# Fitting a minibinder to a Tissierellia Se/S carrier-like protein

The chemical problem at this site is that greasy and charged groups sit side by side. A target helix presents leucine and methionine close to threonine and glutamate, so a binder has to cover hydrocarbon without stranding polar groups. The target is a putative Se/S carrier protein-like domain-containing protein from Tissierellia.

Target sequence: MIVVTFHQLTDALMFEESAKKNEPEFRLIPVPRKISSSCGLAARTAMSVEDVKRILAEEGIESDGIYKEENNDYLKL

Starting minibinder, 76 residues: SRDFAEEFARQLEDAFERYRRGELSAARVRRKIKAFLVRLEAGPASEEAFGDASPESIEEAKALSQEVLRQLEADQ

The predicted pose of the binder on its target:
């Protein structure tokens, strides 16, 4: 699973709108505490990192970070 | 310690101010509102991201959204 973090709620919501078509695994979640203790919003998705980056670029959506979820931990990509 | 709907309302007020200054298009403001309203319709109370928002702040954010949409329409 890929986790994308956002500083602004509206960027996360725009990403959700663009990405959520026919993806049952997509969820908006609070930013995992292992990534940051700050308040914020993240998207957890089964999409590839390449597709995530493509959507972010095409839609002009600003992300904070992109992570791969592994064994209940996160690897920053 | 703002809840999720309060944060959306704050961000929407800022976006509308930017629109008034010519820094953000009406279309972009409408898209931000649409994304929020669609998300609420999909069951915001059942998602971790929206689980902390009070019913009062949700209604306030919805009311602000409708007022901003009305102002955008009036400017057309």

All structures and binding outcomes here are computed, and none comes from an assay. Each mutant is built on and compared with the baseline, meaning the best design so far.

## Where helices 1 and 2 meet the target

The first mutation is Gln11 to Glu, in binder helix 1. The glutamine rests against target Gln8 and Leu9 and hydrogen-bonds to the backbone of Leu9 and Thr10. The mutant is a far better predicted binder and becomes the baseline. Glu11 keeps those contacts and adds packing and a hydrogen bond with Thr10, while binder Arg31 and Lys34 also gain contacts. Target Leu9 and Thr10 begin a helix, where exposed backbone NH groups probably favor a negative charge.

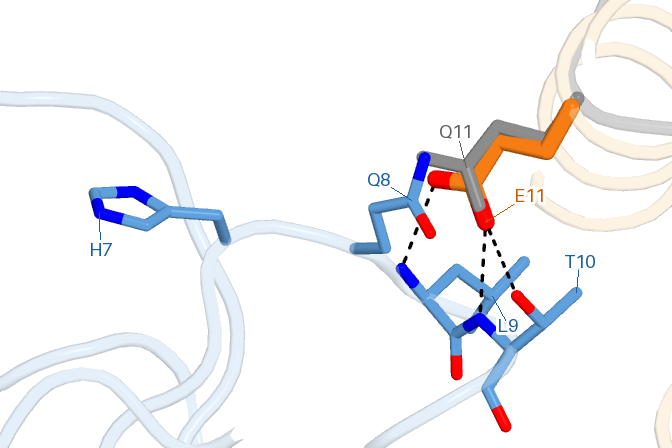
Gln11 to Glu beside target Gln8, Leu9 and Thr10, with the old side chain gray, the new one orange and target residues blue. Only one of the repeated predictions is pictured each time, with dashes for its possible hydrogen bonds; a bond that most other predictions lack is treated as absent in the text.

Lys32 to Met, in helix 2, replaces a side chain that hydrogen-bonds to target Gln8 and Thr10 and lies against Thr10 and Met14. The change is expected to enhance affinity and is carried forward. Met32 gives up the hydrogen bonds but retains the packing, perhaps covering this patch without the cost of partly burying a charge.

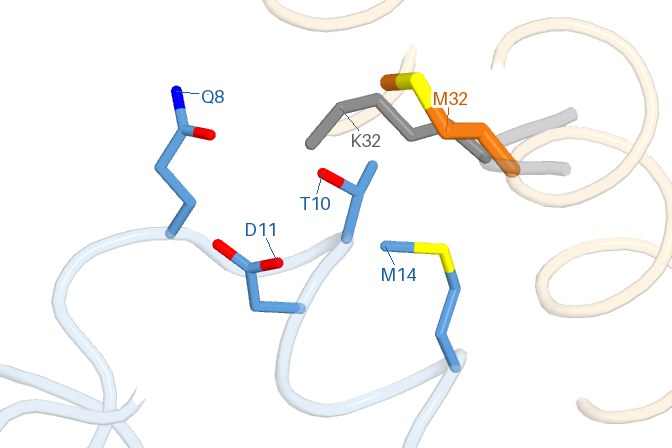
Lys32 to Met, with target Gln8, Thr10, Asp11 and Met14.

In helix 1, Glu7 to Leu alters a residue that leans on target Leu9. The predicted effect is neutral, so Glu7 stays. Leu7 only grazes Leu9, which may be why the extra hydrophobicity earns nothing.

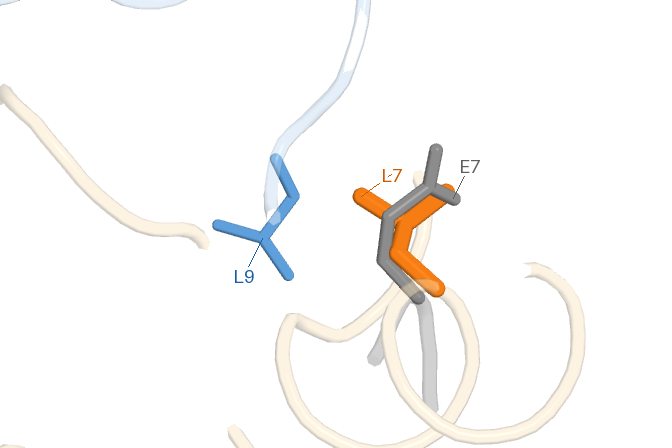
Glu7 to Leu, next to target Leu9.

Phe36 to Val shrinks a helix 2 residue in contact with target Leu13. This mutant is inferior by the score and is dropped. Val36 still reaches Leu13, but binder Val38 loses target Glu17 and binder Ala49 loses target Leu28, among other shifts. The ring may support the surrounding packing, and valine's low helix propensity could also matter.

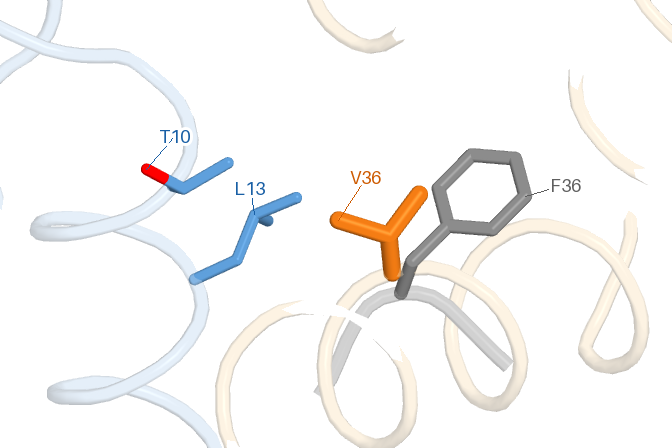
Phe36 to Val, with target Thr10 and Leu13.

Phe4 to Tyr adds a hydroxyl to a helix 1 ring that sits against target Leu9. Predicted affinity is essentially unchanged, and the baseline stands. Tyr4 makes only glancing contact with Leu9, suggesting that this aromatic packing contributes little.

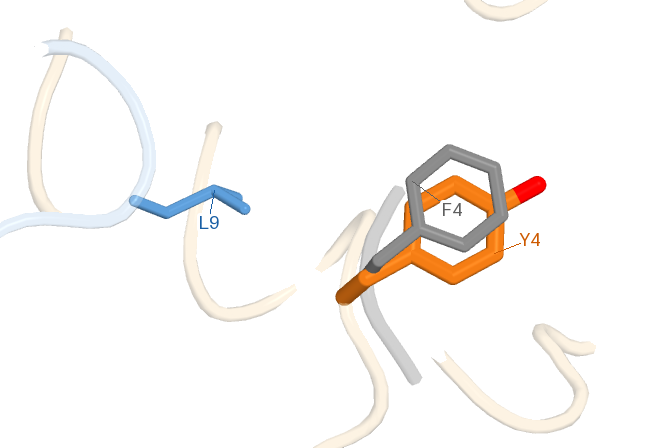
Phe4 to Tyr, beside target Leu9.

## Helix 3 and the middle of helix 2

Glu67 to Tyr changes a helix 3 residue with no persistent target contact. By the model, the mutant is about as likely to bind as the baseline, and it is not kept. The tyrosine finds no steady partner either, as expected for a position away from the interface.

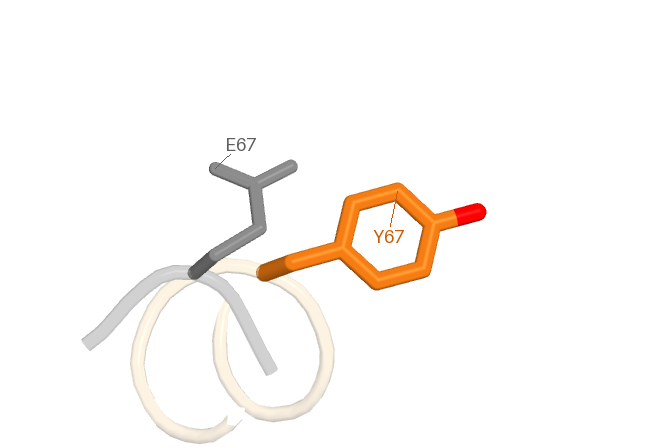
Glu67 to Tyr, with no target residue near enough to draw.

Lys34 to Arg swaps the cation in a salt bridge between helix 2 and target Glu17. The two designs are comparable by the score, so lysine remains. Arg34 preserves the bridge and packs against Glu17, while binder Val38 loses its contact there. Either positive side chain seems to serve.

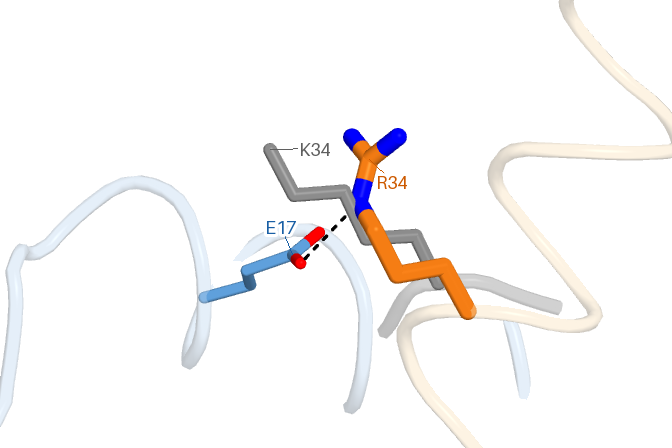
Lys34 to Arg, opposite target Glu17.

Met32 to Phe puts a ring where the binder's methionine covers target Thr10 and Met14. The predicted effect is negative, and Met32 is retained. Phe32 touches the same pair, but binder Ala35 and Val38 lose their contacts with target Met14 and Glu17, respectively. A rigid, bulky ring may prop the neighboring turns away from a surface to which methionine can mold itself.

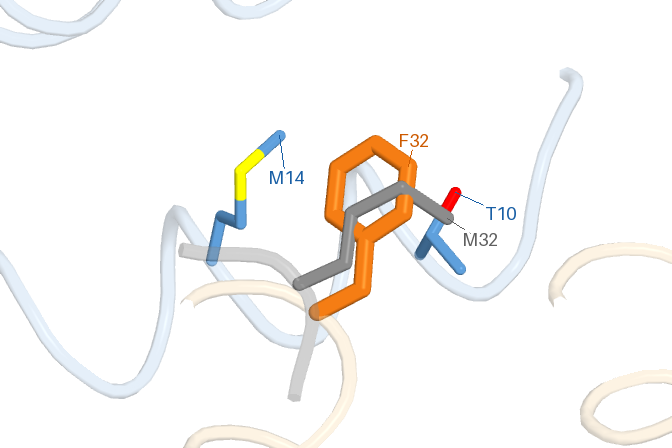
Met32 to Phe, against target Thr10 and Met14.

## Helix 1 and the start of the target helix

Glu11 to Gln restores the starting amide in place of a carboxylate that contacts target Gln8 and hydrogen-bonds to Thr10 and the backbone of Leu9 and Thr10. The result is a poorer predicted binder, so Glu11 stays. Gln11 makes all the same contacts and even adds a hydrogen bond to Gln8, so contacts alone do not explain the loss. Charge is the likely difference, since a neutral amide complements the positive end of a helix less well.

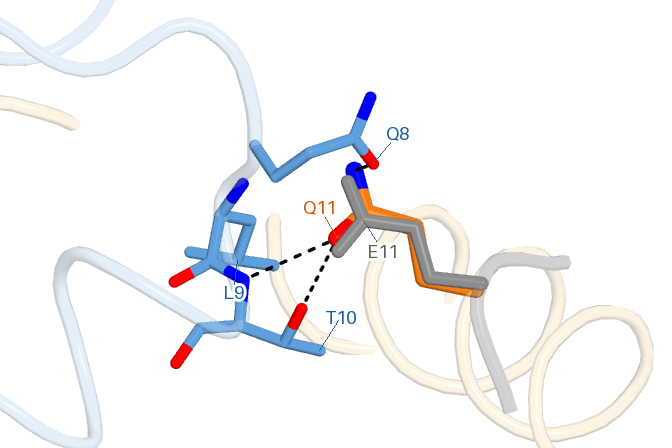
Glu11 to Gln, with target Gln8, Leu9 and Thr10.

Glu11 to Asp keeps the charge facing those same target residues but shortens the side chain by one methylene. This is expected to reduce affinity sharply and is discarded. Asp11 merely touches Thr10, with the hydrogen bonds gone. The charge apparently helps only if it can reach the target backbone.

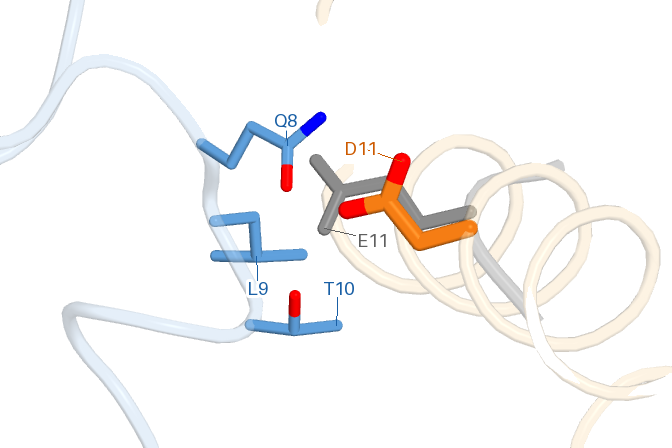
Glu11 to Asp, with target Gln8, Leu9 and Thr10.

Phe4 to Arg exchanges the ring lying on target Leu9 for a long, flexible cation. The mutant is more likely to bind, by the model, and becomes the baseline. Arg4 still contacts Leu9, extends to target Leu41 and hydrogen-bonds to the backbone of target Cys39. That polar reach, which neither phenylalanine nor tyrosine shows, plausibly outweighs the packing lost between binder Phe36 and target Leu13, and between the binder loop and target Leu28.

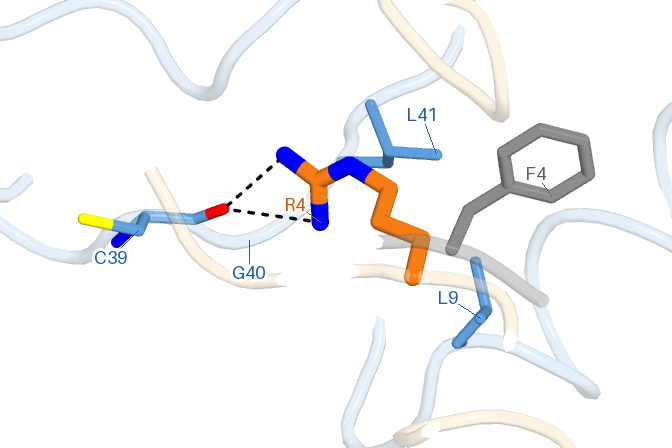
Phe4 to Arg, among target Leu9, Cys39, Gly40 and Leu41.

## Along the target helix and its flanks

Arg31 to Tyr replaces a helix 2 residue that forms salt bridges with target Glu17 and Glu59, hydrogen-bonds to Ser18 and the Met14 backbone, and lies across Met14 and Glu17. The predicted effect is strongly negative, and Arg31 is kept. The mutant cannot be placed reliably on the target, so its contacts are unknown. Presumably a neutral phenol cannot replace a guanidinium shared among several acceptors.

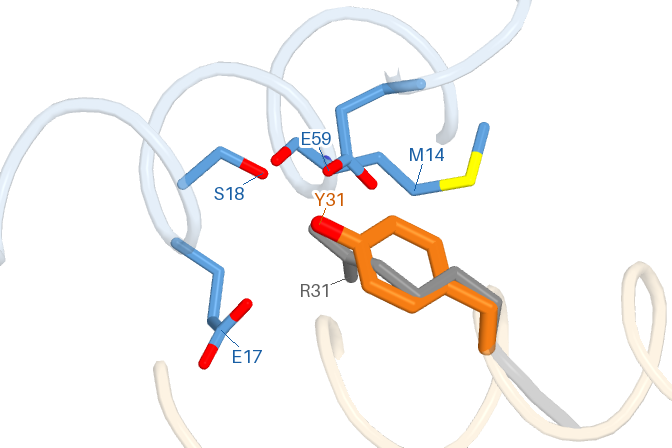
Arg31 to Tyr, overlaid on the baseline pose, with target Met14, Glu17, Ser18 and Glu59.

Glu11 to Asp comes up again, now with Arg4 present and the glutamate still bonded to the backbone of target Leu9 and Thr10. The mutant is far inferior by the score and is set aside. Once more, Asp11 retains only packing against Thr10, so the added contacts at position 4 do not appear to compensate for its short reach.

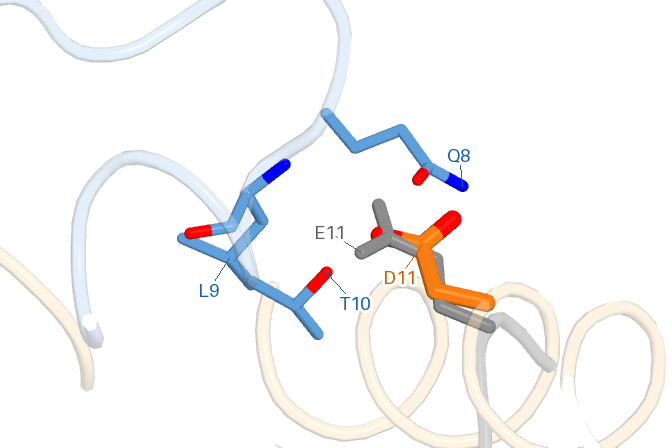
Glu11 to Asp in the Arg4 background, beside target Gln8, Leu9 and Thr10.

Phe50 to Leu trims a binder loop residue that touches target Leu9 and Leu13. Little change in affinity is expected, and the baseline holds. Leu50 has no lasting target contact, but binder Phe36 regains target Leu13 and binder Ala49 regains target Leu28, which may offset the loss.

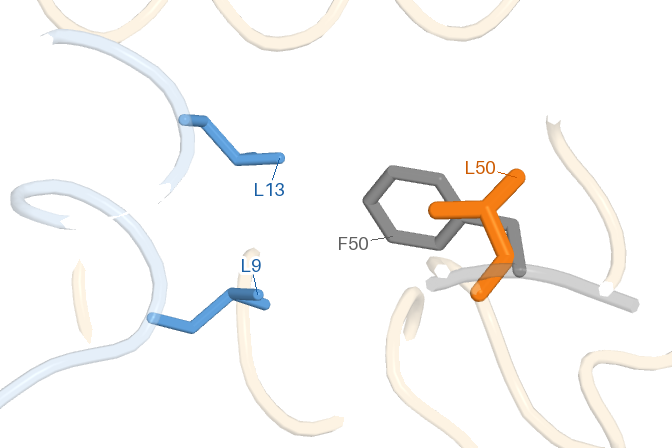
Phe50 to Leu, with target Leu9 and Leu13.

Phe8 to Val removes a helix 1 ring resting on target Thr10. The mutant is a similar predicted binder and is not adopted. Val8 contacts target Leu9 instead, while binder Lys34 and Phe36 pick up packing against target Glu17 and Leu13. The interface seems able to settle around the smaller residue.

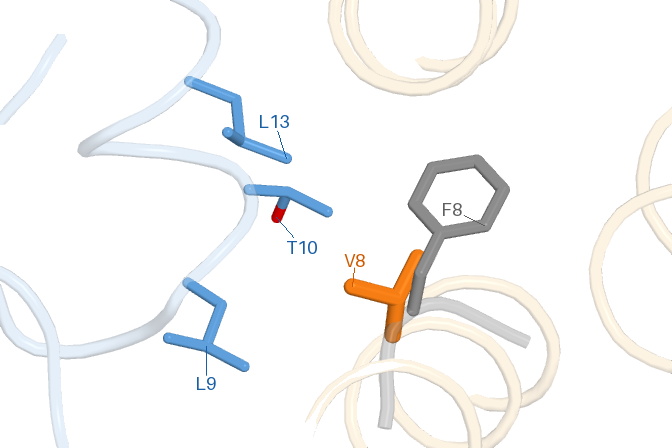
Phe8 to Val, near target Leu9, Thr10 and Leu13.

Arg28 to Val shortens a helix 2 side chain that runs along target Met14 and hydrogen-bonds to the backbone of target Glu59 and Gly60. By the model, this mutant is much less likely to bind, so Arg28 remains. No trustworthy bound arrangement emerges. A reasonable inference is that valine lacks both the length and the side-chain donors to engage that backbone.

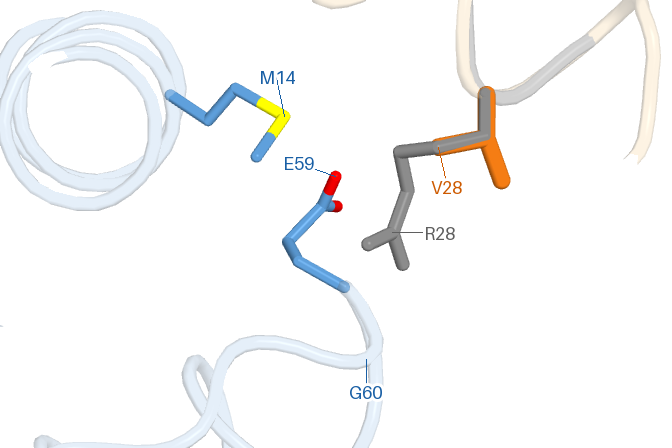
Arg28 to Val, overlaid on the baseline pose, with target Met14, Glu59 and Gly60.

## The interface as a whole

The best design combines Gln11 to Glu, Lys32 to Met and Phe4 to Arg. It is a far better predicted binder than the start, and its interface is modelled with confidence.

Final sequence: SRDRAEEFARELEDAFERYRRGELSAARVRRMIKAFLVRLEAGPASEEAFGDASPESIEEAKALSQEVLRQLEADQ

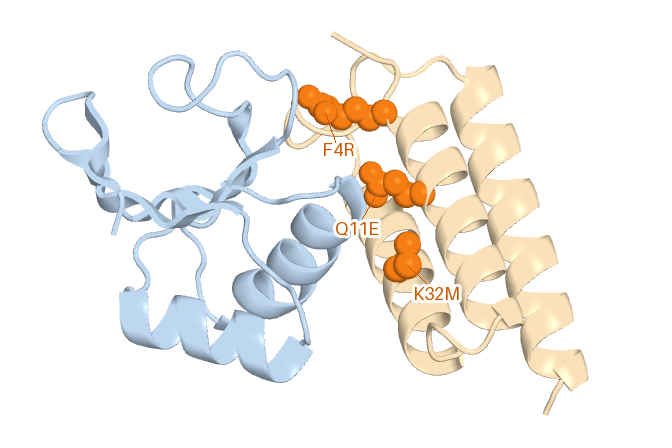
The final complex, with the target pale blue, the binder pale orange, and binder Arg4, Glu11 and Met32 as orange spheres.

The predictions favor a binder that anchors long polar side chains around the target's hydrophobic patch. On helix 1, that means glutamate at position 11, with both the charge and the reach to cap the target helix, and arginine at 4, extending to the target's Cys39 backbone. On helix 2, they favor arginine at 31 for target Glu17 and Glu59, arginine at 28 for the backbone of target Glu59 and Gly60, flexible methionine at 32 over target Thr10 and Met14, and phenylalanine at 36.

Binder positions 7, 8, 34, 50 and 67 each tolerate the one substitution tried. The changes to avoid, on these predictions, are shortening or neutralizing Glu11, trading Arg28 or Arg31 for uncharged residues like those tried, placing lysine or a bulky ring at 32, and cutting Phe36 down to valine.